# Shaping a minibinder against a methionine sulfoxide reductase

A tryptophan, next to a histidine and a cysteine, marked the binding site on this target, a peptide-methionine (S)-S-oxide reductase from Flavobacteriaceae. The binder was an 87-residue helical miniprotein. All structures and outcomes here were computed, with a prediction rather than an assay deciding each verdict.

Target sequence: MSKLIKIGFGGGCHWCTEAVFQSLIGVEKVGQGYISTREAPEEFYEGVLVRYDPDSISLKTLIKVHISSHKSTSNHSMRSKYLSAVYTFDQKQFREVEKILKIFTSQTEDRLITRPIRIKDFKASRPEIINYYKTDPERPFCKTYIEPKLKILRNEFEEHFKKGIG

Starting binder: MKLTKKERREAYEIIAAFLLMMADMYLVTGNKKKFKKVKKLLRELSKDFGKEPSILNPDKSKGVSLKLLNKIIKTKEFRKDLKRRMQ

Backbone model:
Amino acid sequence: MSKLIKIGFGGGCHWCTEAVFQSLIGVEKVGQGYISTREAPEEFYEGVLVRYDPDSISLKTLIKVHISSHKSTSNHSMRSKYLSAVYTFDQKQFREVEKILKIFTSQTEDRLITRPIRIKDFKASRPEIINYYKTDPERPFCKTYIEPKLKILRNEFEEHFKKGIG
Amino acid sequence: MKLTKKERREAYEIIAAFLLMMADMYLVTGNKKKFKKVKKLLRELSKDFGKEPSILNPDKSKGVSLKLLNKIIKTKEFRKDLKRRMQ
Repeated sequence: MSKLIKIGFGGGCHWCTEAVFQSLIGVEKVGQGYISTREAPEEFYEGVLVRYDPDSISLKTLIKVHISSHKSTSNHSMRSKYLSAVYTFDQKQFREVEKILKIFTSQTEDRLITRPIRIKDFKASRPEIINYYKTDPERPFCKTYIEPKLKILRNEFEEHFKKGIG
Repeated sequence: MKLTKKERREAYEIIAAFLLMMADMYLVTGNKKKFKKVKKLLRELSKDFGKEPSILNPDKSKGVSLKLLNKIIKTKEFRKDLKRRMQ
């Protein structure tokens, strides 16, 4: 078993983000919670920490899934008012993510607002809300906001999605 | 705008889900003032669902108060949180 790599993602509701990454082959663990940055260590944003097997799924694929899973572009040339992020644990990972995001930016007509960001701290969600989709996908939130997203992503990333949950 | 009973219940459950996420965030990140605000709203919502309120189990819900839903939807903190989550 290869060493797992940690990386973080934020940019939408972390229940949605949790469900997306839990559905991917090669993602071994998803920690739902709140992430602060080195630039603003006391400000927390919803996100997930992903532990993945790089022999099973690439960082590039994980980032592509992420930017496809939420509103990651803008028609406006603006400072980001929304935190769409790939959270990185060291400078090497930061540069790797930055390079990948530049490739994806060149492939879209709209401006990609997702940024690589150095993580400062992570605070896990309480057990009552962890695995929200996995526990009961029939809830109105899940049917309204999560299932449609998973259906689209499964069609686009079929080879990376786990076969049905059940 | 007129909503059916089912649509009101589903809207209630979705709003309660957002409040639960907000409450968890404020509790975990140590924002006691905002946590108390959200907890109060969540408690009010739970009373509308009777003795066994569960915002995660809609089949156990009873009716929903439009007055309370409108109050929550108009809350500045809720609108900011909703915008941030659903972008």

The binder's helix 1 ran across the site. Its A17 and M21 lay against the tryptophan, target W15, and against target F141, while its D24 hydrogen-bonded to target Y34 and the backbone of target R126. From helix 5, binder R85 formed a salt bridge with target E46 and a backbone hydrogen bond with target C13.

Every change below was made in the binder, and each mutant was built on the running best and compared with it.

## The middle of helix 1 and the binder's far end

The mutant A17→G/L27→F/R84→E was predicted to weaken binding. Binder A17 had nestled against target W15 and F141, whereas glycine only grazed W15. Phenylalanine at 27 kept the contact with target R126, and position 84 stayed peripheral. Glycine removes a methyl group and tends to loosen helices, a plausible cause, though the three changes were not separated.

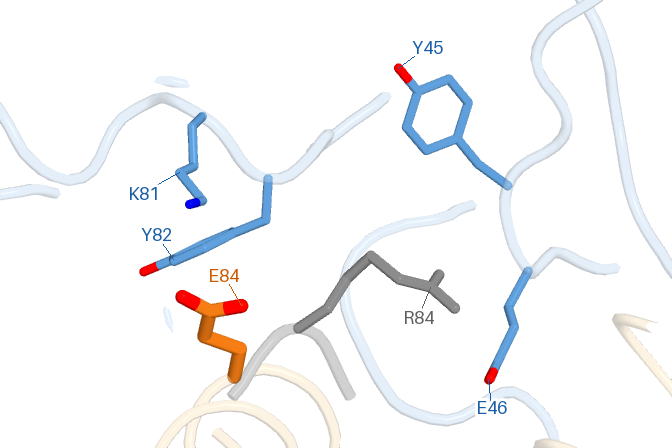
R84→E near target Y45, E46, K81 and Y82, with the old side chain in gray, the new one in orange and target residues in blue. Only one of the repeated predictions is pictured each time, with dashes for its possible hydrogen bonds; the text goes by what most predictions agree on, which may be fewer bonds.

With D24→H/K83→F/R85→V, predicted binding weakened sharply. The binder could no longer be placed reliably, so there were no new contacts to read. Binder K83 had had no stable partner, but D24 and R85 had each made polar links to the target. Losing either of those charged side chains may have been costly.

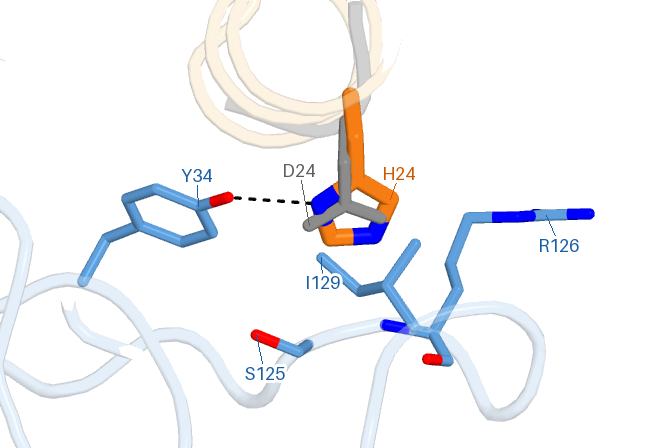
D24→H with target Y34, S125, R126 and I129.

M25→K/L66→E was predicted to strengthen binding and became the running best. Like the methionine, binder K25 rested against target Y34 and hydrogen-bonded to it through the backbone. Position 66, in helix 4, stayed out of the interface, and binder L20 lost its contact with target I129. These contacts did not explain the gain.

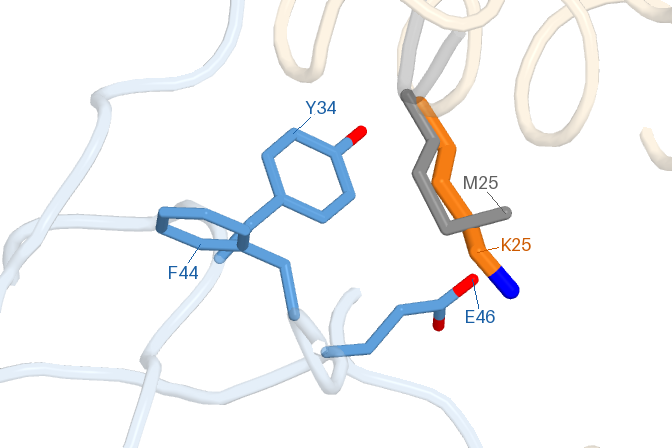
M25→K with target Y34, F44 and E46.

The single change M21→S weakened modelled binding. The methionine had reached target C13, H14, W15 and F141, while serine retained only W15. This suggested that the largely aromatic patch needed a long, nonpolar side chain to fill it, something a short, polar serine cannot supply.

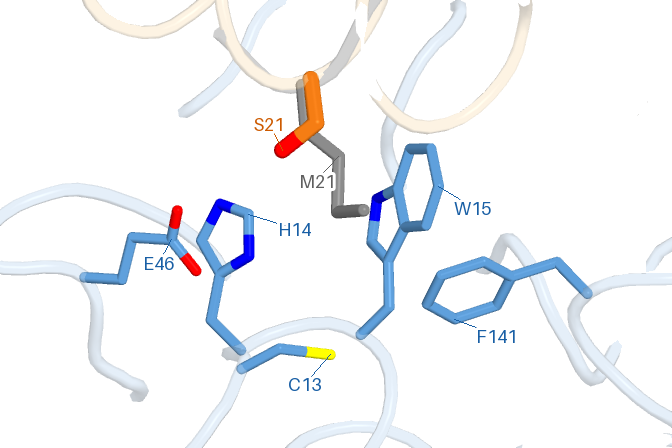
M21→S with target C13, H14, W15, E46 and F141.

## Helix 5 and the surroundings of target E46

L82→K strengthened predicted binding and was carried forward. The leucine had made no lasting contact, and the lysine only brushed target Y145. Elsewhere, binder K25 now formed a salt bridge with target E46. Any benefit was probably indirect, since position 82 itself did so little at the interface.

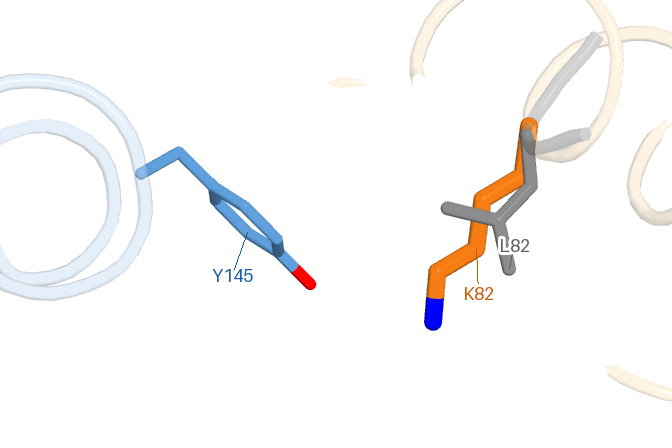
L82→K beside target Y145.

Next door, K83→E left predicted binding about the same. The glutamate made a salt bridge with target K81, where the lysine had found no partner, but the bridge from binder K25 to target E46 disappeared. The two may have offset each other, or both may have been worth little, as is common for ion pairs exposed to water.

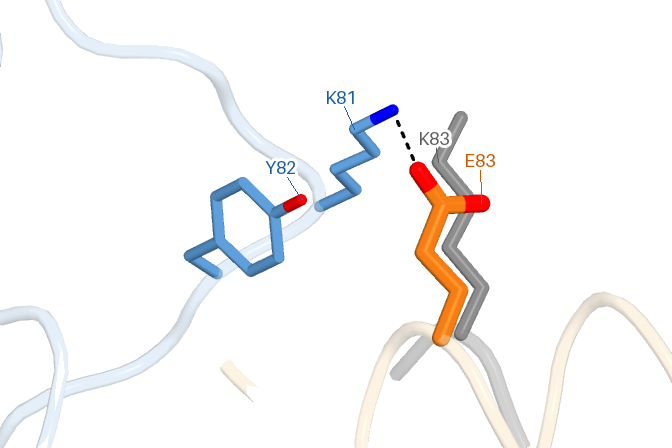
K83→E with target K81 and Y82.

## Helix 1, from target P140 to Y34

E10→A/M21→E/K25→A was predicted to weaken binding greatly, and it yielded no trustworthy arrangement of the complex. Binder E10 had touched target P140, and binder K25 had paired with target E46. The likeliest trouble was a negative charge in the nonpolar space M21 had filled. That reading agreed with the serine result, although this mutant did not isolate it.

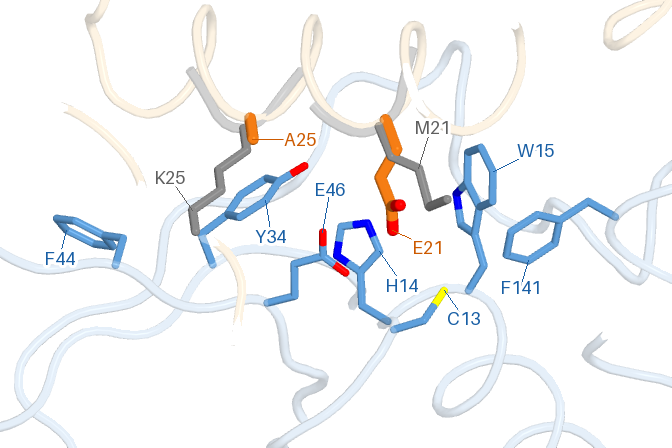
M21→E and K25→A with target C13, H14, W15, Y34, F44, E46 and F141.

For E10→K/E13→T, computed binding was essentially unchanged. Both glutamates had leaned on target P140, and their replacements only skimmed it. This end of the helix thus appeared tolerant, even of a charge reversal. Binder K25 again lost its bridge to target E46 without evident cost.

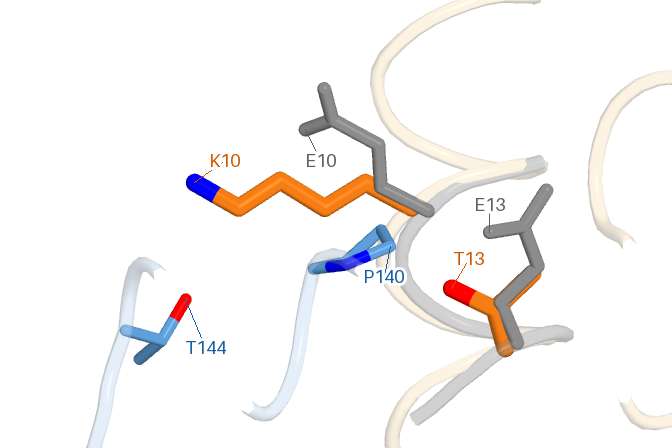
E10→K and E13→T with target P140 and T144.

## Helix 5, between target Y145 and C13

K82→A made no appreciable difference to predicted binding, so the running best kept its lysine. The faint contact with target Y145 vanished, as did the bridge from binder K25 to target E46, while binder R84 gained a hydrogen bond to the backbone of target G12. Since alanine served about as well as lysine, the earlier gain may have come from removing leucine more than from adding charge.

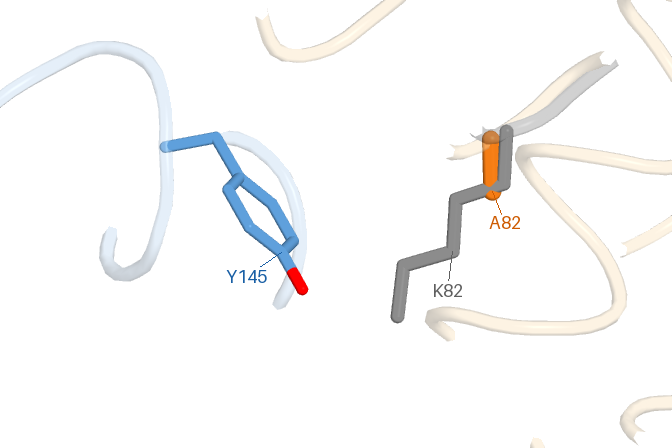
K82→A beside target Y145.

A large weakening of predicted binding followed T29→W/K82→I/R85→Y. Tryptophan at 29 kept target F44 but lost Y34, and isoleucine at 82 found no stable partner. Tyrosine at 85 preserved the backbone bond to target C13, yet replaced the salt bridge to target E46 with a hydrogen bond. Binder K25 lost its bridge too. Poorer charge pairing around target E46, or excess bulk at 29, could have been responsible.

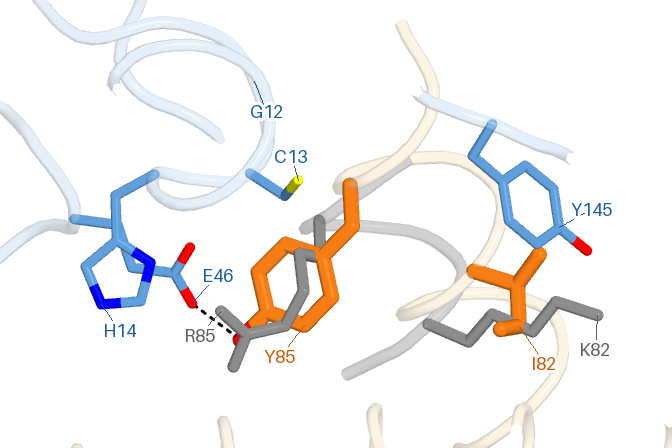
R85→Y and K82→I with target G12, C13, H14, E46 and Y145.

R84→F/R85→N was predicted to weaken binding. In the running best, both arginines formed salt bridges with target E46. The phenylalanine made no consistent contact, and the asparagine merely grazed target Y145, giving up the backbone bond to target C13. The result suggested that long, positive side chains suited this spot, without showing which arginine mattered more.

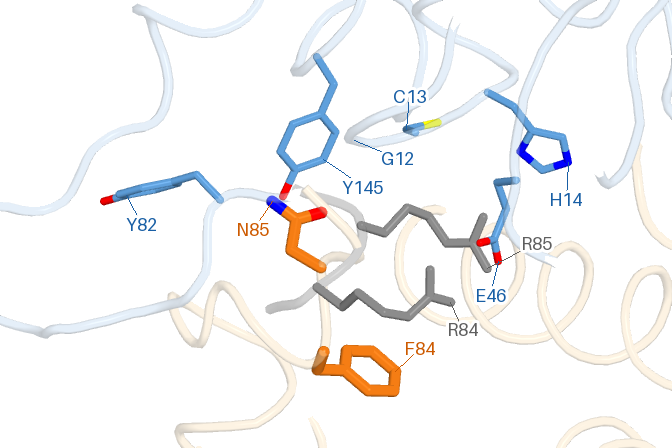
R85→N and R84→F with target G12, C13, H14, E46, Y82 and Y145.

## The face of helix 1 and the binder's central loop

M21→I/D24→L drastically weakened modelled binding, leaving no dependable placement of the binder. Leucine is close to aspartate in size, but cannot reproduce its hydrogen bonds or the salt bridge that binder D24 by then made with target R126. Isoleucine is nonpolar like methionine, but shorter and branched, so it may have fitted poorly beside target W15. Either change could have accounted for the loss.

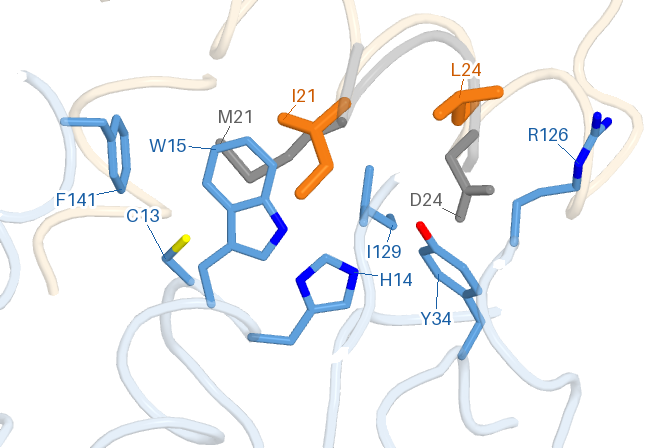
D24→L and M21→I with target C13, H14, W15, Y34, R126, I129 and F141.

In the loop, L56→I was predicted to weaken binding. The leucine had only brushed target R139, and the isoleucine lost that touch. The binder also shifted on the target, gaining some contacts along helix 1 while its R84 parted from target E46 and Y82. Branching closer to the backbone may have altered the loop and hence how the binder sat.

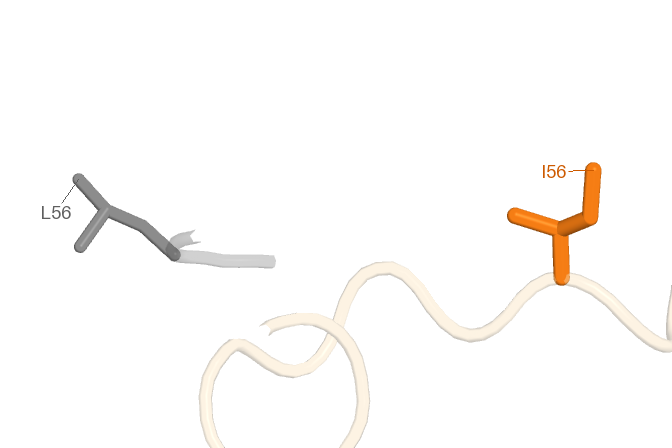
L56→I, with the old binder laid onto the new pose and no target residue near enough to draw.

Predicted binding held level with L20→I/L27→K. Isoleucine at 20 reached target W15, where the leucine of the running best had no stable contact. Lysine at 27 lay along target R126 as leucine had, presumably using its hydrocarbon stem. Meanwhile, binder K25 lost target E46 and binder R84 lost target Y82. This mutant was not kept.

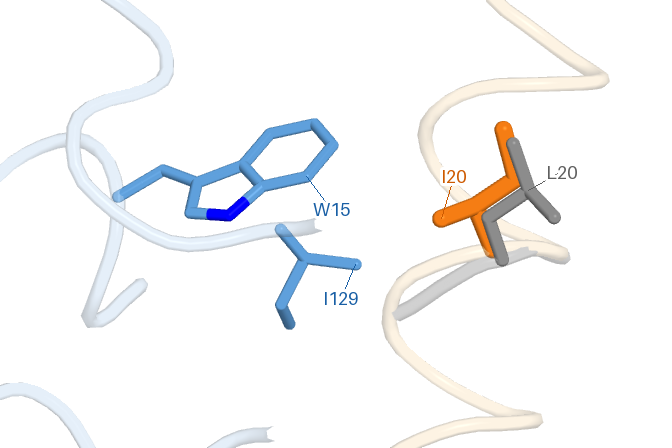
L20→I with target W15 and I129.

F18→R/I55→G weakened binding in the prediction. Binder F18 had contacted target F141 and Y145, but arginine kept only F141. Glycine at 55 gave up a light touch on target R139, and the contacts from binder K25 to target E46 and binder R84 to target Y82 also went. A charged group may have suited the aromatic surface less well, or glycine may have slackened the loop.

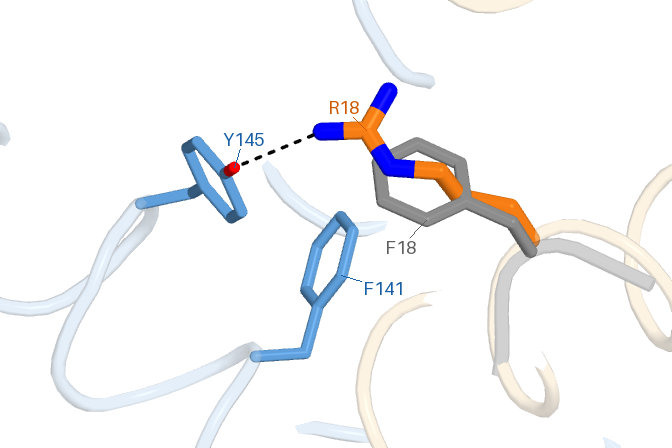
F18→R with target F141 and Y145.

L20→I/V38→A/S54→F was predicted to strengthen binding and became the running best. Binder I20 again met target W15, position 38 remained outside the interface, and the new F54 lightly touched target R126. Binder P53 also settled against target E128, and binder K25 gained a hydrogen bond to the backbone of target F44. Because L20→I had brought no net gain alongside L27→K, the loop contacts may have contributed, but no single change could be credited.

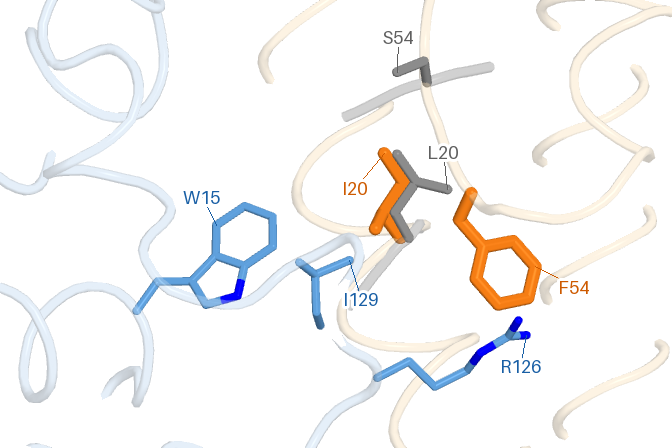
L20→I and S54→F with target W15, R126 and I129.

## The interface as a whole

That last mutant was the best overall and was predicted to bind far more strongly than the starting design. It carried L20→I/M25→K/V38→A/S54→F/L66→E/L82→K.

Final binder: MKLTKKERREAYEIIAAFLIMMADKYLVTGNKKKFKKAKKLLRELSKDFGKEPFILNPDKSKGVSEKLLNKIIKTKEFRKDKKRRMQ

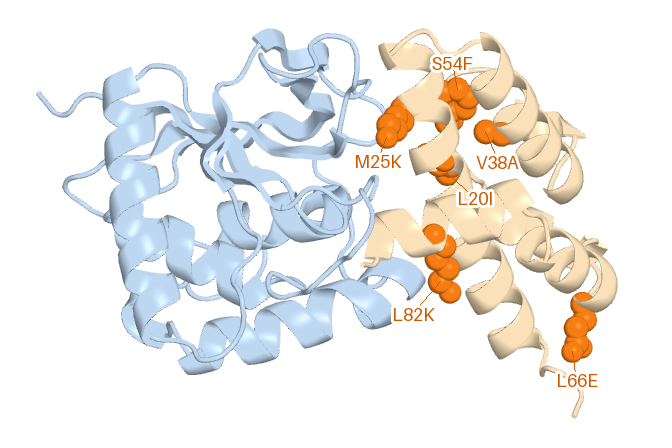
The final complex, with the target in pale blue, the binder in pale orange and side chains that differ from the start as orange spheres.

The predictions favored a binder with a nonpolar helical face against target W15, F141 and Y145. The clearest case was the long, flexible methionine at binder position 21. Combined changes also pointed to a small alanine at 17 and an aromatic ring at 18, while isoleucine fitted at 20.

Around that face, they favored polar anchors: aspartate at binder position 24 for target Y34 and R126, and arginine at 85 for target E46, supported by binder R84 and K25. Every mutant that replaced D24 or R85 fared worse, though always with other changes present. The K25 salt bridge appeared dispensable, and binder positions 10, 13, 27 and 83 tolerated some variation, with lysine or alanine preferred to leucine at 82.

The predictions argued against a short polar or charged residue at 21, glycine at 17, and removing the charge at 24 or 85. They also favored keeping leucine at 56, where even a conservative change at the edge of the interface moved the binder.